# Minibinder design against a predicted HD superfamily hydrolase from Methanopyri

Target, possibly a single domain of the protein: MESKHLRFLRVLEEVVSDLPERVLRRLCRLHDIRGHRGDTRLEHSLKVAYLCWRLSGKFRVDGKIALESGLLHDIGYGIPRCPLCKLDPGGHCGICHWRTGSELLEEVNVDPAVVRAVRRHMFPYGPPPRTPLDWCVWTSDKLESVLSFLGFRVLPDPVLKRAVSAIYTLS

Starting binder: RRRRRRRRRFERWISEFIPAFSLMFEIIKELASDSDDSFSSDFFYKVARYFFKFFFYFFLIFFFFFDEKKKKK

The two are predicted to dock like this:
């Protein structure tokens, strides 16, 4: 009997295997960037990818594109655009990463729907969601933040470690 | 006339936010049913309160930045 977590890992591997090498390198770099709650940006991104995939049916969006959009939503972290980003390595700078991430993904020809969802995930600091996919990503990101703050682990540690390993194996 | 177009976009955006917020609660219920630990009503209430605070803060930002503040000039 296949658990939801095992199905997630299978779909994750499918998505990751199709990503450009430059994007995979950036995902690995996210593991070097910590957020405020002990998770790295890669770990956070994997948790958001899981929620996007789980919510995709309710938003009537394809599960693979939803997973991909959640996985890539923070891809712009660590790309310095202004001095403030260098002064706040903890990722408090919400000004740049939605723009730098969407610009990177657009440059490497990621699906435009994914690019737009990434660009719109930091509303109101950036443009607002417009499509069901945009809302799926925005909602999943905010939900993960609240759940993490309250101590709920969206992915059990063994599953999270396997997901991280899958990113590194395919990079 | 341009202000009315902005106002319609804002109103449409608000109408899309409410369903997304409602779906958040459905996924919380799904996560709770998958766990062996029952989520207490207190946990569910805390999630709702924090998400509502984001929603309220969010509207305040919109009112201050997208309000039709006329140029006084």
């Amino acid at each position: 009997m296949e658990s939801k977590h095992l199905r997630f890992l299978r779909v994750l591997e499918e998505v990751v295997s199709d990503l450009p090498e430059r994007v995979l390198r950036r995902l690995c770099r996210l593991h070097d960037i910590r957020g405020h709650r002990g998770d790295t940006r890669l770990e956070h991104s994997l948790k958001v990818a899981y929620l996007c995939w789980r919510l995709s049916g309710k938003f009537r969006v394809d599960g693979k594109i939803a997973l991909e959009s959640g996985l890539l939503h923070d891809i712009g972290y660590g790309i310095p655009r202004c001095p403030l980003c260098k002064l706040d390595p903890g990722g408090h700078c919400g000004i740049c990463h939605w723009r730098t991430g969407s610009e990177l993904l657009e440059e490497v020809n990621v699906d435009p729907a994914v690019v737009r969802a990434v660009r719109r995930h930091m509303f109101p600091y950036g443009p607002p969601p417009r499509t069901p996919l945009d809302w799926c990503v925005w909602t999943s990101d905010k939900l993960e933040s609240v759940l993490s703050f309250l101590g709920f682990r969206v992915l059990p540690d063994p599953v999270l470690k396997r997901a991280v390993s899958a990113i590194y194996t395919l990079s | 006339r341009r202000r009315r177009r902005r106002r319609r976009r804002f109103e449409r955006w608000i109408s899309e936010f409410i369903p997304a917020f409602s779906l958040m609660f459905e996924i919380i219920k799904e996560l709770a049913s998958d766990s062996d630990d029952s989520f207490s009503s207190d946990f569910f209430y805390k999630v709702a309160r924090y998400f509502f605070k984001f929603f309220f803060y969010f509207f305040l930002i919109f009112f201050f930045f997208f309000d039709e503040k006329k140029k006084k000039k």

All structures and binding effects described here were computed, not measured.

## Trial 1: F51W + F58D

The predicted affinity conferred by F51W + F58D roughly equaled that of the starting binder, which remained the template, the best design so far. The mutations enlarged one aromatic side chain on binder helix 2 and replaced another with an acid. Neither design docked convincingly, so no contacts could be assigned.

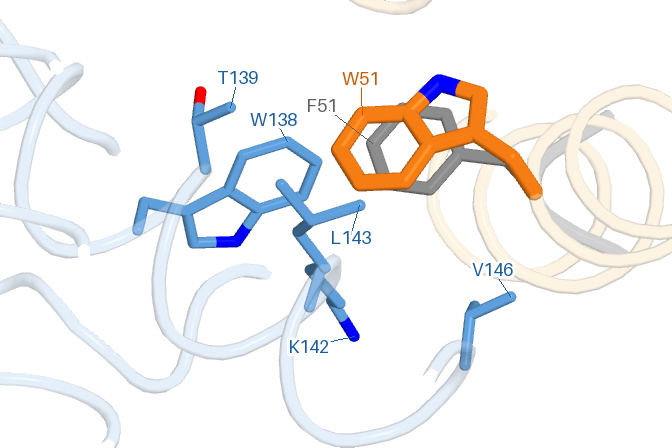
F51W near target Trp138, Thr139, Lys142, Leu143 and Val146, with the old side chain gray, the new one orange and target residues blue. Throughout, dashed lines are the polar contacts of just the one model drawn; the discussion ignores those that don't recur across predictions.

## Trial 2: L23T

L23T was expected to leave binding about as it was. It put a smaller, more polar side chain on binder helix 1, but the binder still had no reliable position on the target. The template was retained.

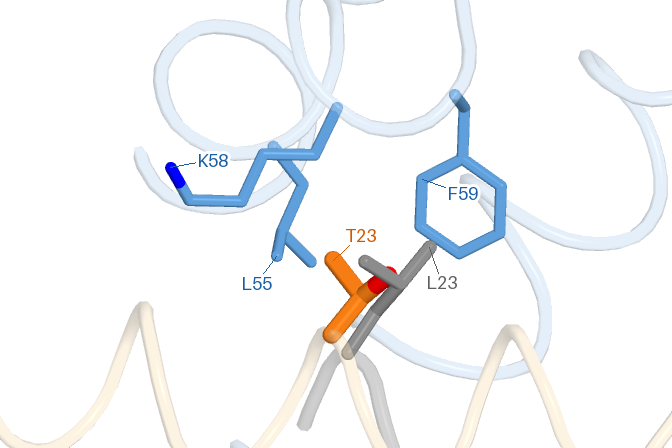
L23T with target Leu55, Lys58 and Phe59.

## Trial 3: L23F

When L23F was examined, modelled binding was essentially unaffected, and leucine stayed. An aromatic ring did no more than threonine to settle the binder, so neither trial revealed what this position preferred.

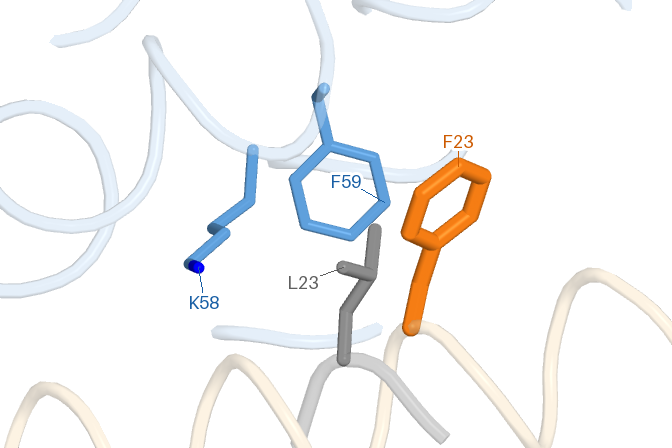
L23F with target Lys58 and Phe59.

## Trial 4: E26Q

The computed affinity conferred by E26Q trailed that of the template. The mutation removed a negative charge from helix 1 while preserving side-chain size. With both complexes uncertain, contacts could not explain the decline, and Glu26 was kept.

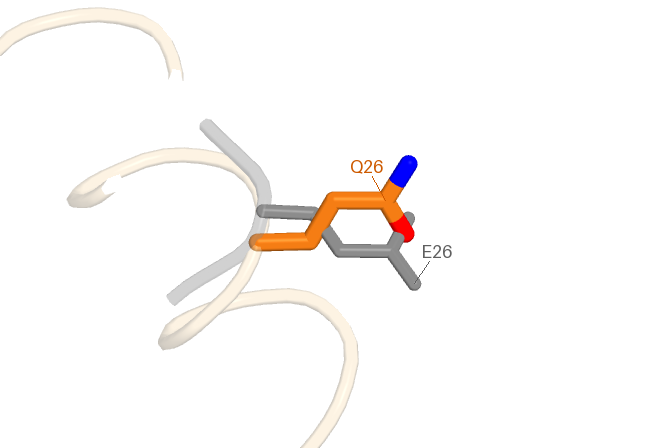
E26Q, with the old binder laid onto the new pose and no target residue close enough to draw.

## Trial 5: F54Y + I61S

F54Y + I61S was expected to make little difference to binding. Both mutations introduced hydroxyl groups on helix 2, and the second also removed hydrophobic bulk. No dependable binding mode emerged, and neither was carried forward.

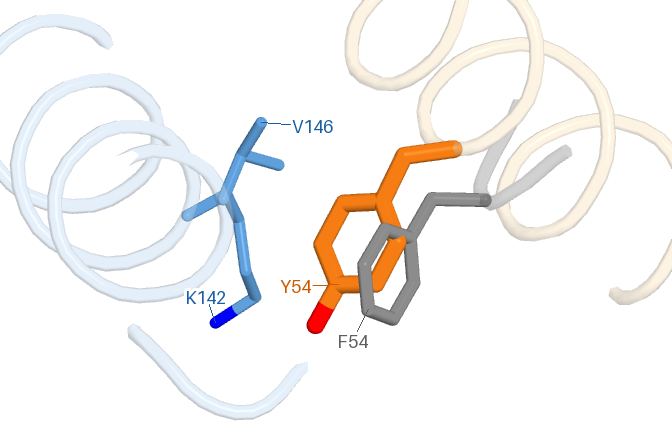
F54Y with target Lys142 and Val146.

## Trial 6: L31A

With L31A, predicted binding was about the same, and the template stood. Trimming this helix 1 leucine to a methyl group carried no apparent cost, although there was no established interface to disrupt.

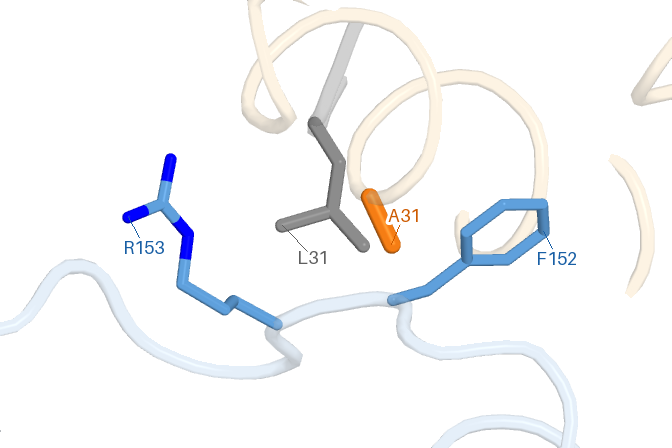
L31A with target Phe152 and Arg153, the old binder laid onto the new pose.

## Trial 7: K46W

The modelled affinity conferred by K46W fell below that of the template, and the mutation was dropped. It exchanged a flexible positive side chain on helix 2 for a bulky ring. Placement remained unreliable, leaving the loss unexplained.

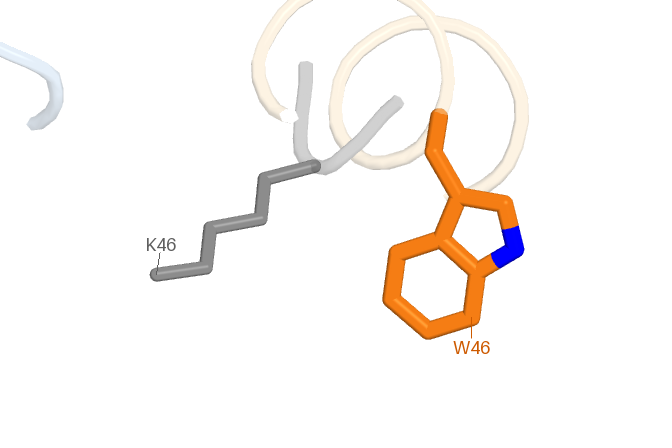
K46W, with the old binder laid onto the new pose and no target residue near enough to show.

## Trial 8: D34E

D34E was expected to improve binding, and it became the template. The previously unplaced binder now adopted a defined pose, in which Glu34 on helix 1 formed a salt bridge with target Arg54 and packed against target Lys4. Glutamate carries the same charge as aspartate but is one methylene longer, and that reach probably let it engage this basic patch.

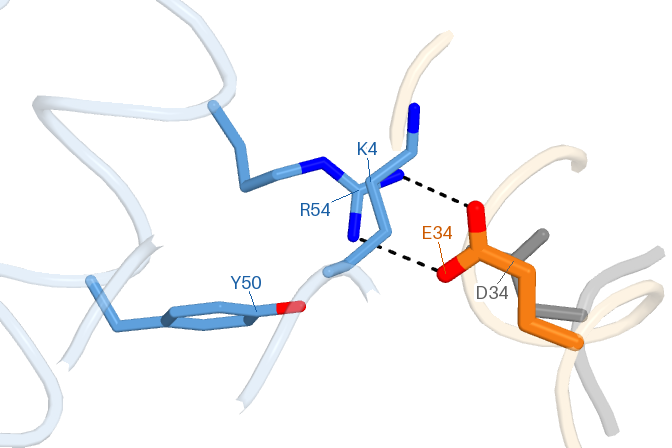
D34E with target Lys4, Tyr50 and Arg54.

## Trial 9: E16N + V47A

When E16N + V47A was examined, computed binding was diminished, and the pair was rejected. On helix 1, Glu16 had both packed against and hydrogen-bonded to target Trp135, whereas the shorter, neutral Asn16 kept only the packing. On helix 2, Val47 had rested against target Leu147 and Leu150, but Ala47 merely grazed Leu150.

Binder Ile27 also traded target Arg54 for Leu143, while binder Ala20 and Glu26 lost target Phe59 and Lys58, respectively. Either the missing hydrogen bond or the thinner packing could have contributed.

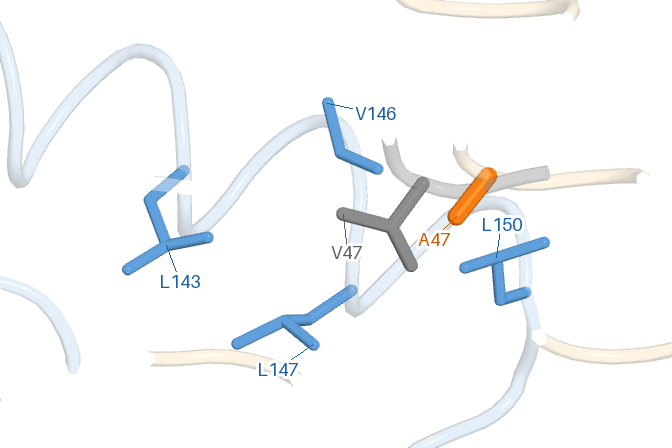
V47A with target Leu143, Val146, Leu147 and Leu150.

## Trial 10: F17I + A20W + L23E + F39N

The predicted affinity conferred by F17I + A20W + L23E + F39N trailed far behind that of the template, which was kept. The defined pose disappeared. On helix 1, Phe17 had packed against target Trp135 and Trp138, Ala20 against target Phe59, and Leu23 against target Lys58 and Phe59. Binder Phe39, in the loop, had met target Phe152.

Tryptophan may have crowded the space alanine occupied, while glutamate and asparagine put polar groups where hydrophobic ones had faced aromatic rings. No single mutation could be blamed.

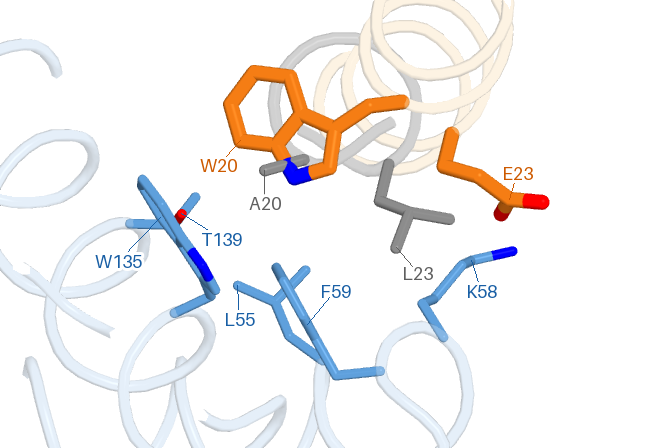
A20W and L23E with target Leu55, Lys58, Phe59, Trp135 and Thr139.

## Trial 11: I27M + F58Y

I27M + F58Y was expected to strengthen binding, and both mutations entered the template. On helix 1, Ile27 had contacted target Arg54, Leu55 and Lys58; Met27 kept the first two and reached Leu143 in place of Lys58. Its flexible, unbranched chain plausibly fitted better between the target leucines. On helix 2, Tyr58 preserved phenylalanine's contact with target Trp138 and exchanged Pro124 for Phe123.

Binder Met24, Phe51 and Ile61 gained packing on target Trp138, Val146 and Phe123, respectively. A potentially repulsive approach of binder Arg9 to target Arg130 disappeared, as did packing by binder Trp13 and Glu26. The benefit could not be divided between the mutations.

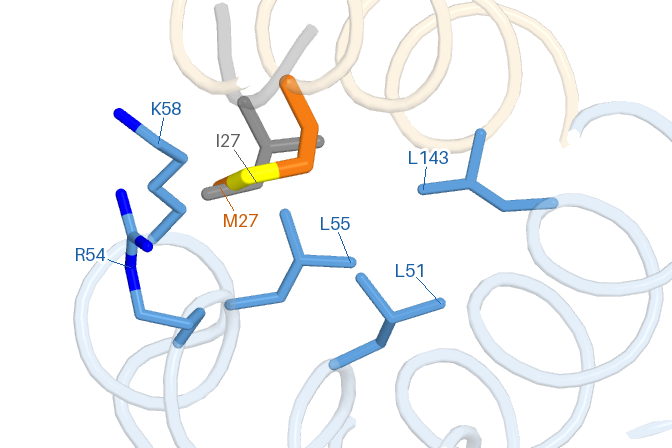
I27M with target Leu51, Arg54, Leu55, Lys58 and Leu143.

## Trial 12: L23G + E30D

With L23G + E30D, both on helix 1, modelled binding was sharply diminished, and the template was unchanged. Leu23 had covered target Lys58 and Phe59, while Gly23 only brushed target Leu55 and Lys58. Glu30 had formed salt bridges with target Arg54 and Lys58, but the shorter Asp30 reached only Arg54.

Binder Phe17 and Met24 lost target Trp138, and binder Ala20 lost target Trp135, despite new packing along helix 2. Glycine probably left a hydrophobic gap and may have loosened the helix, though its effect was not separated from that of the shortened acid.

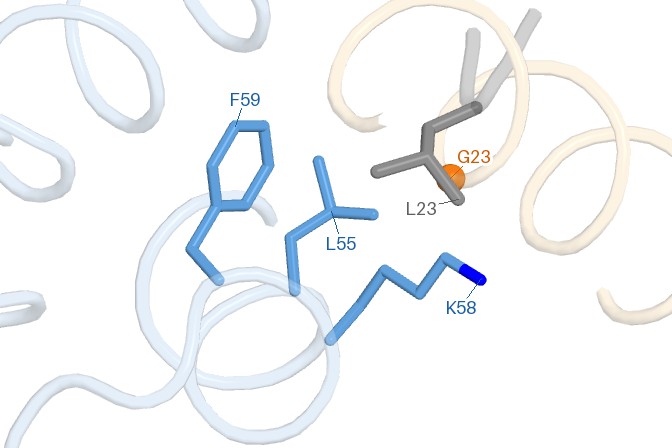
L23G with target Leu55, Lys58 and Phe59.

## Trial 13: F54I

The computed affinity conferred by F54I about matched that of the template, so phenylalanine stayed. Phe54 on helix 2 had made no consistent target contact, and Ile54 only skimmed target Val146. Binder Met24 and Tyr58 picked up target Lys142 without evident benefit. The position appeared to tolerate either hydrophobic shape.

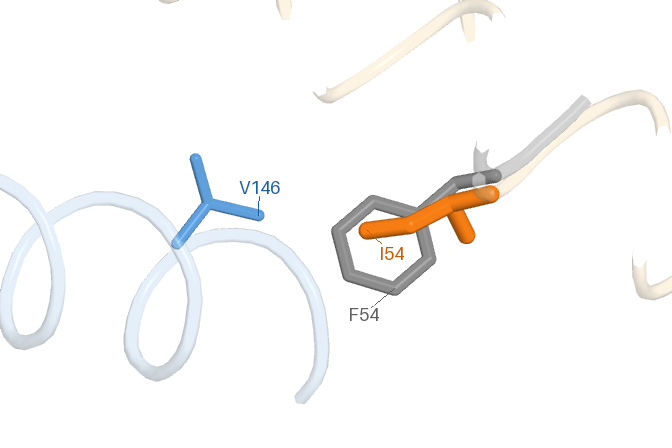
F54I with target Val146.

## Trial 14: K46R

K46R was expected to leave binding much as it was, and it was not adopted. Arginine preserved the charge on helix 2 and packed against target Leu150, which lysine had scarcely reached. Meanwhile, binder Tyr58 lost target Phe123. These changes may have offset each other, or both may have mattered little.

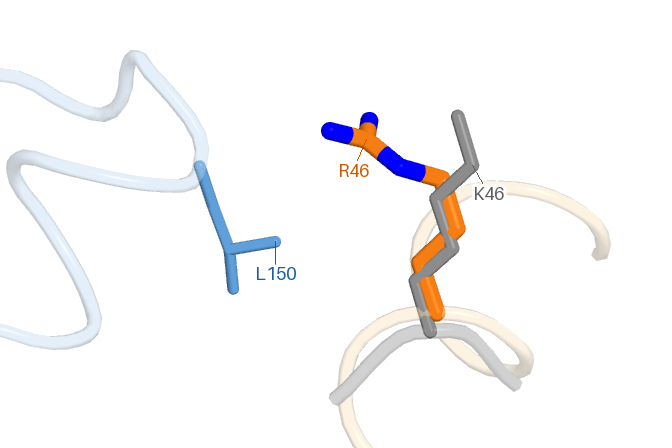
K46R with target Leu150.

## Trial 15: R9Q + F17L + V47A + F51I

When R9Q + F17L + V47A + F51I was examined, predicted binding was enhanced, and all four mutations were carried forward. On helix 1, neither Arg9 nor Gln9 had a lasting target contact, and Leu17 packed against target Trp135 and Trp138 as phenylalanine had. On helix 2, Ala47 grazed target Leu150, just as valine had in this template, and Ile51 maintained the contact with target Val146.

The contacts changed elsewhere. Binder Trp13 regained target Pro128, binder Phe21 met target Trp138 as binder Met24 left it, and binder Ala20 moved from target Phe59 and Trp135 to Thr139. Smaller hydrophobic side chains may have let the helices settle differently, but no mutation was isolated. V47A had also appeared in the weaker design of trial 9, so its own effect remained uncertain.

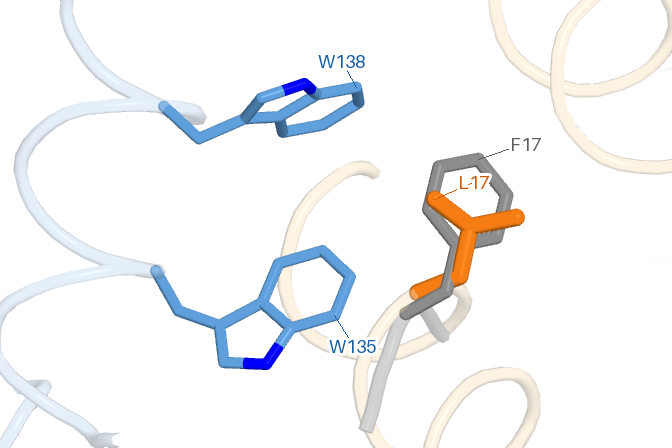
F17L with target Trp135 and Trp138.

## Trial 16: S22E

The modelled affinity conferred by S22E was on a par with that of the template, which was retained. Neither serine nor glutamate at this helix 1 position engaged the target consistently. Binder Glu30 lost its salt bridge to target Lys58 without a clear penalty, suggesting that this bridge alone did not account for the large drop in trial 12.

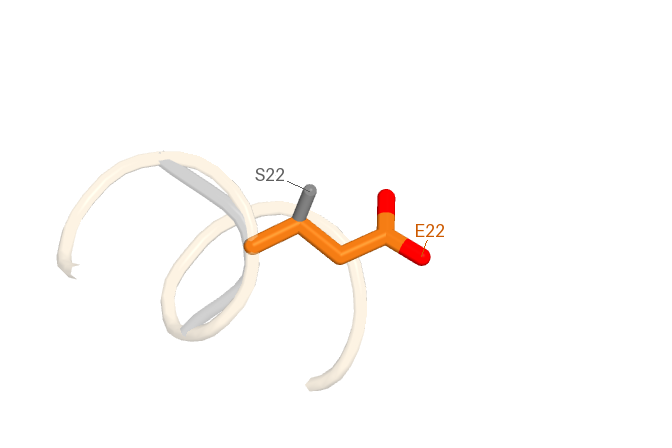
S22E, with no target residue close enough to draw.

## Trial 17: L31A + A32M

L31A + A32M was expected to weaken binding severely, and it was discarded. On helix 1, Leu31 had packed against target Leu147 and Phe152, while Ala32 lay at the edge of Phe152. After the mutations, the binder no longer held a credible pose.

Removing leucine probably emptied a hydrophobic contact site, although the larger Met32 could also have interfered. L31A had been neutral in trial 6, but that template had no defined interface to lose.

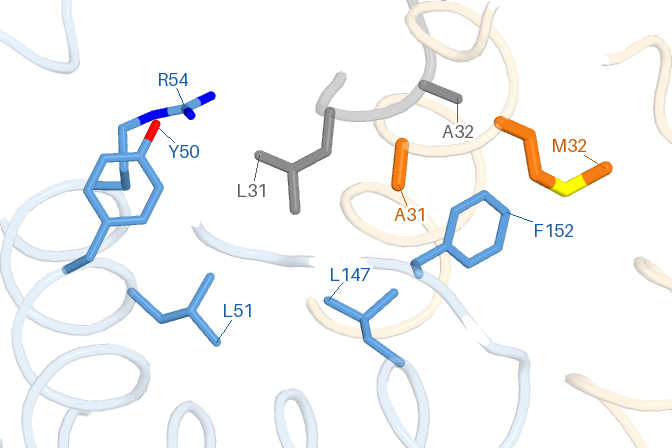
L31A and A32M with target Tyr50, Leu51, Arg54, Leu147 and Phe152.

## The final design and what the target favors

The best design came from trial 15 and combined R9Q + F17L + I27M + D34E + V47A + F51I + F58Y. It was predicted to bind far better than the starting binder, with a confidently modelled interface.

Final binder: RRRRRRRRQFERWISELIPAFSLMFEMIKELASESDDSFSSDFFYKAARYIFKFFFYYFLIFFFFFDEKKKKK

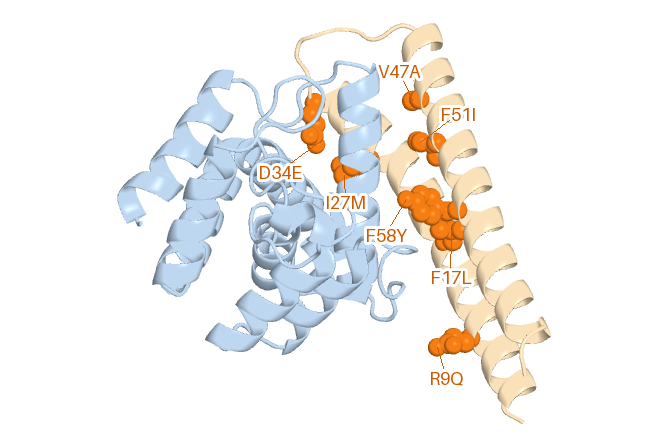
The final complex, with the target pale blue, the binder pale orange and side chains that differ from the start as orange spheres.

The predictions favored a broad hydrophobic face with long acidic side chains beside it. Glutamate at binder position 34, paired with target Arg54, was the only individually demonstrated gain. Binder Glu30 complemented it by bridging target Arg54 and Lys58.

Helix 1 supplied mainly aliphatic packing. Binder Leu23 covered target Lys58 and Phe59, Met24 and Met27 converged on target Leu143, and Ile28 and Leu31 met target Leu147. Binder Leu31 and loop residue Phe39 shared target Phe152. Binder Glu16, Leu17 and Phe21 lay against target Trp135 or Trp138, with the small Ala20 against target Thr139.

Helix 2 contributed mostly aromatic rings. Binder Phe43 met target Leu150, while binder Tyr50, Ile51 and Phe54 surrounded target Val146, and binder Tyr58 packed on target Trp138 and Lys142. Binder Ile61, Phe62, Phe65 and Trp13 covered the target loop from Phe123 to Pro129, where Trp13 also made a backbone hydrogen bond. Many of these residues were never varied, so their roles rested on modelled contacts alone.

Binder positions 22, 46 and 54 tolerated the substitutions tried in the docked designs. The predictions disfavored shortening the acids at 30 and 34, stripping hydrophobic bulk from 23, 31 or 39, and enlarging the alanines at 20 and 32, although all but the preference at 34 were inferred from combined mutations.